# Side-chain edits in a minibinder against NAD(P)H-hydrate epimerase

The target, NAD(P)H-hydrate epimerase from Xenopus tropicalis: GAAMERGLRYLSQEEAQAVDEELFNEYRFSVDQLMELAGLSCAVAITKAYPVSSFTSNLPTVLVVCGPGNNGGDGLVCARHLKLFKGYEPAIHYPKRPNKTLFENLTTQCQKMDIPFVSEFPSEPEVIDGAYNLVVDAVFGFSFKGAVREPFGNILSTLKRVTVPIASVDIPSGWDVEKGNPEGIQPDMLISLTAPKQSAVHFTGRYHFLGGRFVPKALEKKYSLNLPPYPGTECVQKLP

The starting binder, 80 residues long: LDFISKQIDPGSTGSRALIMAMRIRYAMIKVELLRKKRKDGISAERVEEILKETKEEFLKIFKKETGGKGLDKMLLFQNE

A model of the two together, with the target as the first chain:
Amino acid sequence: GAAMERGLRYLSQEEAQAVDEELFNEYRFSVDQLMELAGLSCAVAITKAYPVSSFTSNLPTVLVVCGPGNNGGDGLVCARHLKLFKGYEPAIHYPKRPNKTLFENLTTQCQKMDIPFVSEFPSEPEVIDGAYNLVVDAVFGFSFKGAVREPFGNILSTLKRVTVPIASVDIPSGWDVEKGNPEGIQPDMLISLTAPKQSAVHFTGRYHFLGGRFVPKALEKKYSLNLPPYPGTECVQKLP
Amino acid sequence: LDFISKQIDPGSTGSRALIMAMRIRYAMIKVELLRKKRKDGISAERVEEILKETKEEFLKIFKKETGGKGLDKMLLFQNE
């Protein structure tokens, strides 16, 4: 796990927030720029962990569950890229949508690209297992604090019982960003964005990826992130 | 097609939305039939017969609504 990778830092919630704020305020990235790169990283990582050939179907169906904040936006971008990669059929569950132009635009893009938005989340996990091949958990990321509010409590409770693999964006949703959550979902895949958060030490699934290849060298040094080198021009890397 | 309106947001239209609605509905029917097998003793053979009839009916509806364009019947039930 993380402890076996010399030097790679797993960030506290405060450190992750500080890195994020510096990317916006000092380096002048926009939310749109970082979200596009993050969502692309998620889609690419998924193709590496779950290539189309690994499914019995020629066109695996992916349920992308989007939360109300930026992690949900990463999910929308991920779904859009999966659609463009041809070979995956994403469907999106987006129950709480922020009243902001960024998220409205992402929603319109997905709609215009014939990605269906599913309005109901089944209470029976067997329905999810029967309808989908993979679930992408894009509900909550590193800024998550406090109690899980409905409908996401029910959604996460159901996801704990599904048998299809779950790929979590940034943080397994419902985990404390630093301490994890032994009673929470246990995804098969974790896609850490920018750098892993401290809770990632508790991840035990098969696939841990690092994405969000946008960290300037000076910022990496300032926080001693010690990111492993990305291969060539790849936007993601598998972590041991 | 009432099951579409219950399963799919109004902004999602076309054959992909119909396929997704049918997949969800088929999965729901299967879950209910397996519950009835367990509780009410309907036979495994009867469950399989109903599921086969359901697949055939959904394929008929799909062809009627879309002309069969864009997808084959394997895609409708790929978790089988």

The site centres on a hydrophobic surface that includes target Pro116, Val118, Val127 and Tyr132, covered by Met20, Ile24, Ala27, Met28 and Val31 of binder helix 2. On one side, the end of binder helix 1 and the following loop pair backbone to backbone with target Phe117 and Ser119. On another, binder helix 4 meets the target loop around Ser57 and Leu59. Salt bridges join binder Asp9 to target Arg97 and binder Arg16 to target Glu89.

All structures and effects on binding described here are computed, not measured in a laboratory. Each trial edits the baseline, the best binder so far, and is compared with it.

1. Ala17 to Glu, with Ala27 to Leu. Predicted outcome: loss of affinity. Both positions lie in helix 2. Ala17 only grazes target Pro116, whereas Glu17 rests against it and hydrogen-bonds to the backbone of target Phe117. Leu27 keeps alanine's contacts with target Val127 and Gly130 and adds Ala131. However, the binder shifts, bringing its Thr13 to target Gln111 and Asp114 while its Lys6 and Gln7 lose their backbone bonds to target Ser119. The larger side chains may not fit the original pose, though neither can be blamed alone. Both edits are dropped.

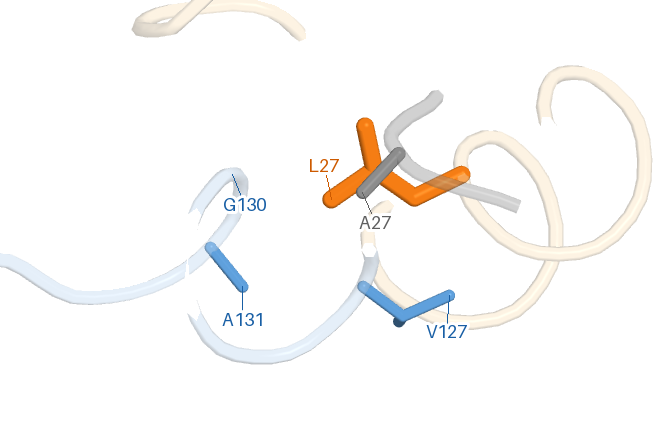
Ala27 to Leu, with the old side chain in gray, the new one in orange, and target Val127, Gly130 and Ala131 in blue. In every panel, a dashed line is a polar contact in that particular model; the text goes by what most predictions agree on, which may be fewer bonds.

2. In silico, Asn79 to Tyr should leave affinity for the target about the same. Asn79, in helix 4, hydrogen-bonds to target Asn133 and the backbone of target Gly130 and Tyr132. Tyrosine gives these up and merely brushes target Thr56 and Asn58, while binder Leu71 and Met74 settle against that loop. Either the asparagine's bonds are worth little or the new packing offsets their loss. The baseline stands.

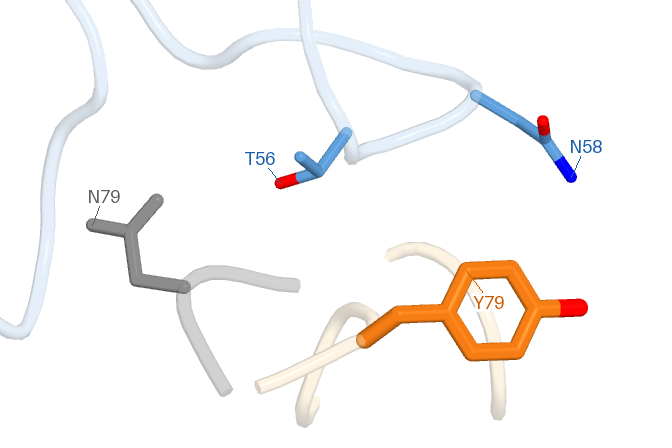
Asn79 to Tyr beside target Thr56 and Asn58, with the old binder laid onto the new pose.

3. The modelled grip of the Gln7 to Leu variant on the target tightens. At this helix 1 position, both residues pair their backbone with that of target Ser119. Leucine loses a further hydrogen bond to that serine and gains no contact, so the contacts do not explain the improvement. Leucine may help the local backbone hold its binding shape. Leu7 enters the baseline.

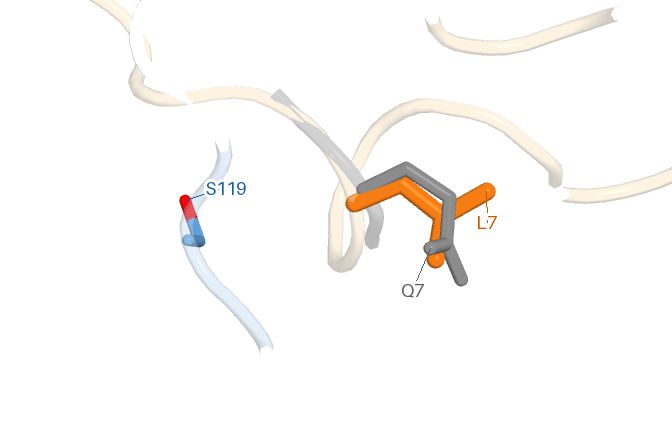
Gln7 to Leu beside target Ser119.

4. In the Gly11 to Gln variant, the binder's predicted hold on the target is essentially unchanged. Gly11, in the loop after helix 1, scarcely reaches target Gln111, whereas glutamine hydrogen-bonds to it. Such a bond replaces bonds that both partners could make with water, which may explain the lack of benefit. Glycine stays.

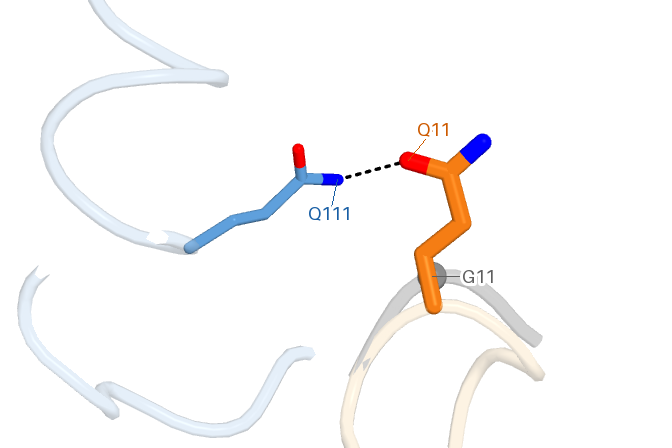
Gly11 to Gln beside target Gln111.

5. Modelling Met74 to Ala suggests poorer binding to the target. Met74, in helix 4, lightly touches target Asn58, and alanine makes no lasting contact, although binder Gln78 and Asn79 gain hydrogen bonds to the target backbone. So faint a lost contact hardly accounts for the result, and methionine may instead support the binder's own packing. It is retained.

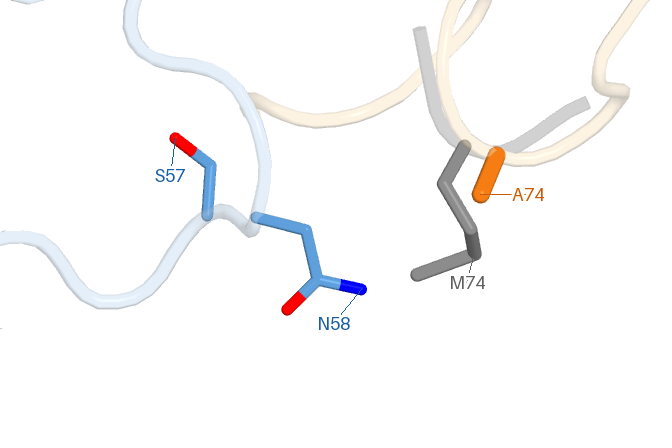
Met74 to Ala near target Ser57 and Asn58.

6. The Asp9 to Val variant is one to drop, as it is predicted to bind the target worse. Valine preserves this loop position's backbone bond and packing with target Phe117 and adds contact with target Ser119, but it cannot form the salt bridge to target Arg97. The charge pair appears to be worth more than the added nonpolar surface.

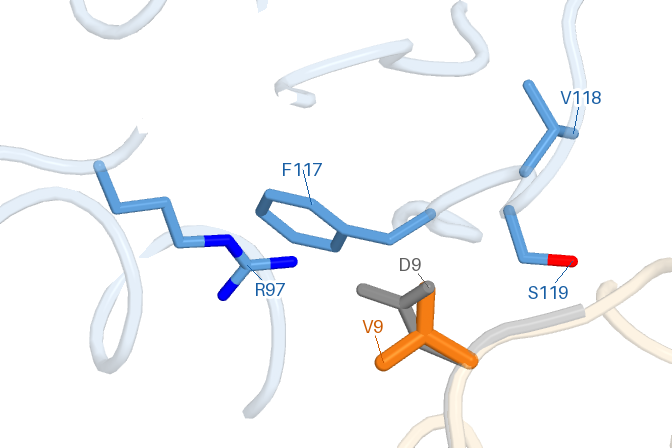
Asp9 to Val with target Arg97, Phe117, Val118 and Ser119.

7. Leu7 to Ile. Predicted outcome: a slight loss of affinity. Isoleucine keeps the backbone pairing with target Ser119 and adds another hydrogen bond to it. Farther away, binder Met20 and Arg23 lose contact with target Thr61, while binder Arg35 and Met74 gain packing. Isoleucine branches next to the backbone, which may subtly alter how the binder sits. Leucine stays.

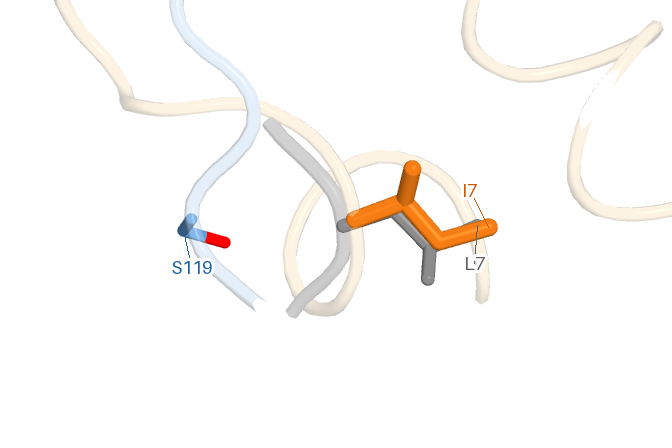
Leu7 to Ile beside target Ser119.

8. In silico, Ser12 to Phe together with Gln78 to Met should not appreciably alter affinity. In the binder's loop, Phe12 trades serine's hydrogen bond to the target Phe117 backbone for broader packing across target Gln111, Ile115, Pro116 and Phe117. In helix 4, Met78 loses glutamine's bonds to target Thr61 and Asn133 and finds no stable partner. Binder Arg23 also releases target Thr61. A gain may cancel a loss, or both edits may be neutral. Neither is carried forward.

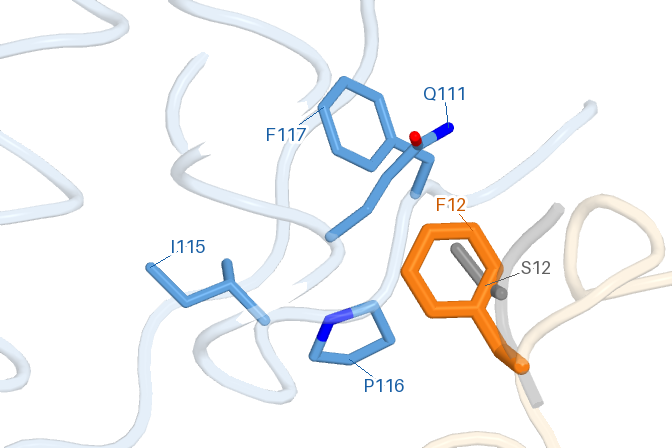
Ser12 to Phe with target Gln111, Ile115, Pro116 and Phe117.

9. The computed grip of the Leu7 to Phe variant neither tightens nor loosens noticeably. The backbone pairing with target Ser119 persists, with an extra hydrogen bond, but the ring finds no target surface to cover. Binder Glu80 gains contacts with target Ser57 and Leu59, to no evident advantage. Position 7 seems to tolerate bulk without rewarding it, and the baseline is kept.

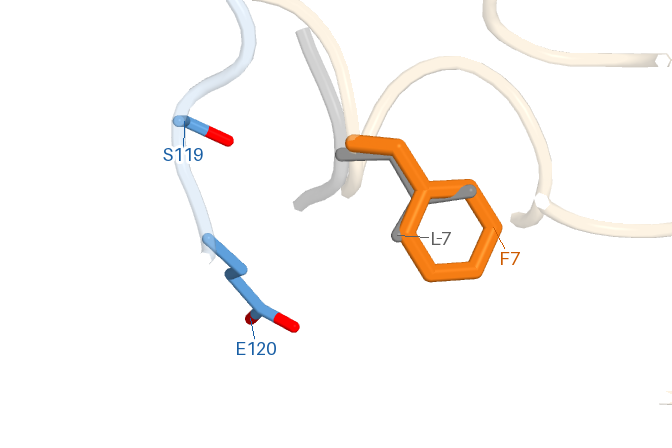
Leu7 to Phe beside target Ser119 and Glu120.

10. In the variant combining Asp72 to Trp and Asn79 to Ser, the binder's predicted hold on the target is far weaker. In the baseline, Asp72 has no persistent target contact, and Asn79 only skims target Asp129, Gly130 and Asn133. The variant cannot be placed reliably on the target, so its contacts cannot be interpreted. A large aromatic group replacing a charge might disturb helix 4, but neither edit is tested alone. Both are discarded.

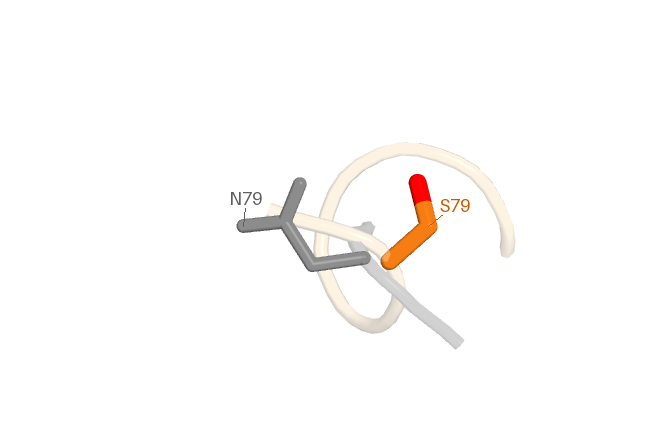
Asn79 to Ser, with the old binder laid onto the new pose and no target residue near enough to draw.

11. Modelling Leu7 to Tyr suggests much the same binding to the target. Like phenylalanine, tyrosine keeps the backbone pairing with target Ser119 and adds a hydrogen bond there. Binder helix 4 gains contacts with target Thr56 and Asn58, while helix 2 loses packing against target Asp114 and Thr61. Again an aromatic ring appears acceptable but offers no advantage, so leucine remains.

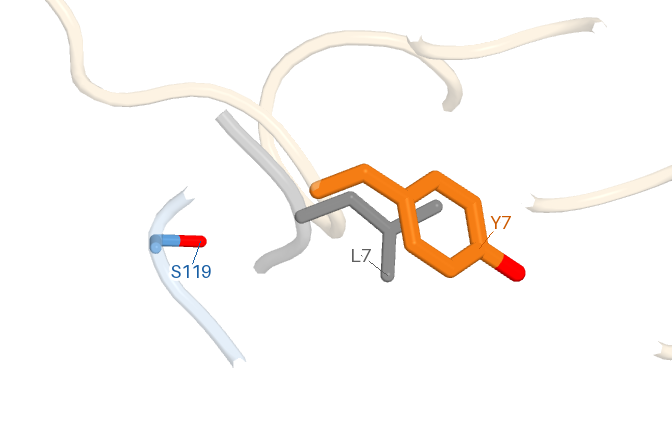
Leu7 to Tyr beside target Ser119.

12. The Asn79 to Phe variant brings no clear gain or loss in predicted binding. Asparagine's glancing contacts with target Asp129, Gly130 and Asn133 disappear, and phenylalanine forms no durable replacement. Together with the tyrosine at this position, this suggests that residue 79 contributes little. The edit is not kept.

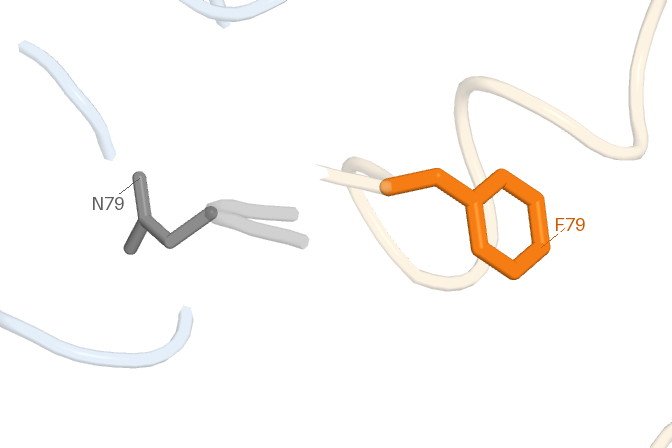
Asn79 to Phe, with the old binder laid onto the new pose and no target residue within drawing range.

13. Met28 to Glu. Predicted outcome: gain of affinity. Both side chains lie against target Val127 from helix 2, and the only new contact is a hydrogen bond from binder Glu80 to target Ser57. That bond also appears in variants that do not improve, so the contacts leave the gain unexplained. Glutamate may suit the rim of a hydrophobic patch, with its methylene groups on the valine and its charge in water. Glu28 joins the baseline.

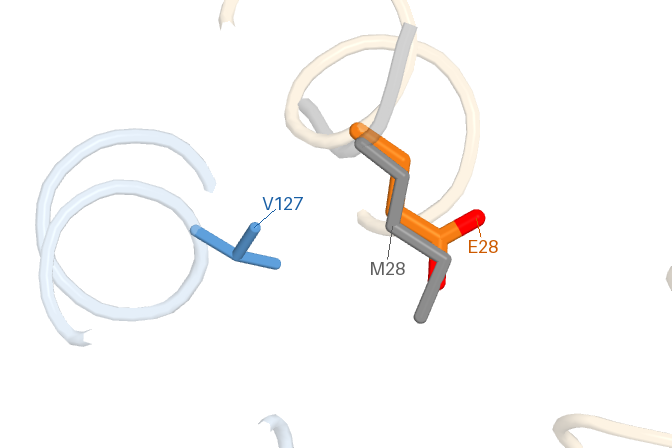
Met28 to Glu beside target Val127.

14. In silico, Lys6 to Arg together with Ile8 to Met should raise affinity for the target. Arg6, in helix 1, keeps the backbone hydrogen bond to target Ser119 and adds packing and a salt bridge with target Glu120. In the loop, Met8 loses isoleucine's backbone bond to target Ser119 but extends its packing from target Val118 to Pro116. Binder Glu28 now lies near the like charge of target Glu120, an apparently tolerable cost. The charge pair, the wider packing or both may be responsible, and both edits are kept.

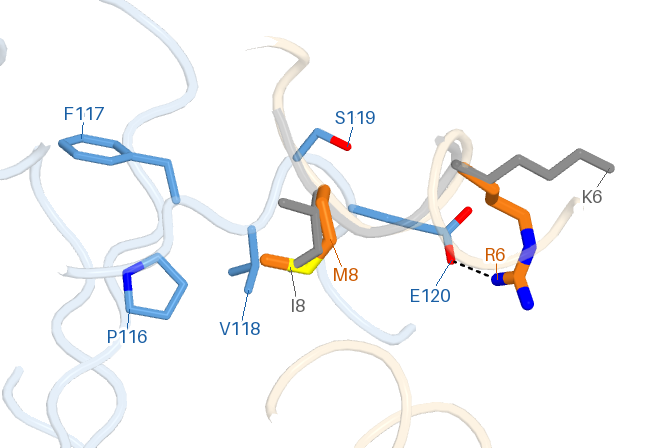
Lys6 to Arg and Ile8 to Met with target Pro116, Phe117, Val118, Ser119 and Glu120.

The best design carries Arg6, Leu7, Met8 and Glu28. It has a confidently modelled interface and is predicted to bind far better than the starting binder.

Its sequence: LDFISRLMDPGSTGSRALIMAMRIRYAEIKVELLRKKRKDGISAERVEEILKETKEEFLKIFKKETGGKGLDKMLLFQNE

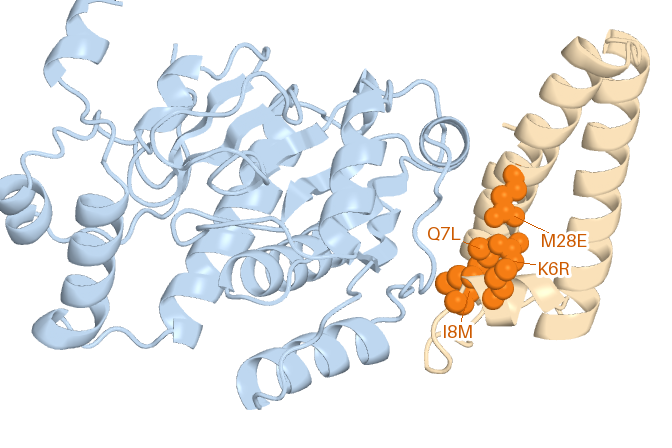
The whole final complex, with the target in pale blue, the binder in pale orange and the side chains that differ from the start as orange spheres.

The predictions favor a binder that follows the target from Pro116 to Glu120, pairing backbones through binder positions 7 and 9. Position 9 does better with aspartate, facing target Arg97, than with valine. Position 7 favors leucine over glutamine and, slightly, over isoleucine, with phenylalanine and tyrosine about as good as leucine. Arginine at 6 and methionine at 8 are favored as a pair, offering a positive charge to target Glu120 and a flexible nonpolar chain to target Pro116 and Val118.

On binder helix 2, Met20, Ile24, Ala27 and Val31 cover the hydrophobic surface, and Arg16, Arg23 and Arg35 supply polar contacts, though none is varied alone. Glutamate is preferred to methionine at 28. The predictions argue against enlarging Ala17 and Ala27 together to glutamate and leucine, trimming Met74 to alanine, and especially combining Trp72 with Ser79. An added hydrogen bond at binder position 11 or an aromatic ring at 79 brings no expected benefit.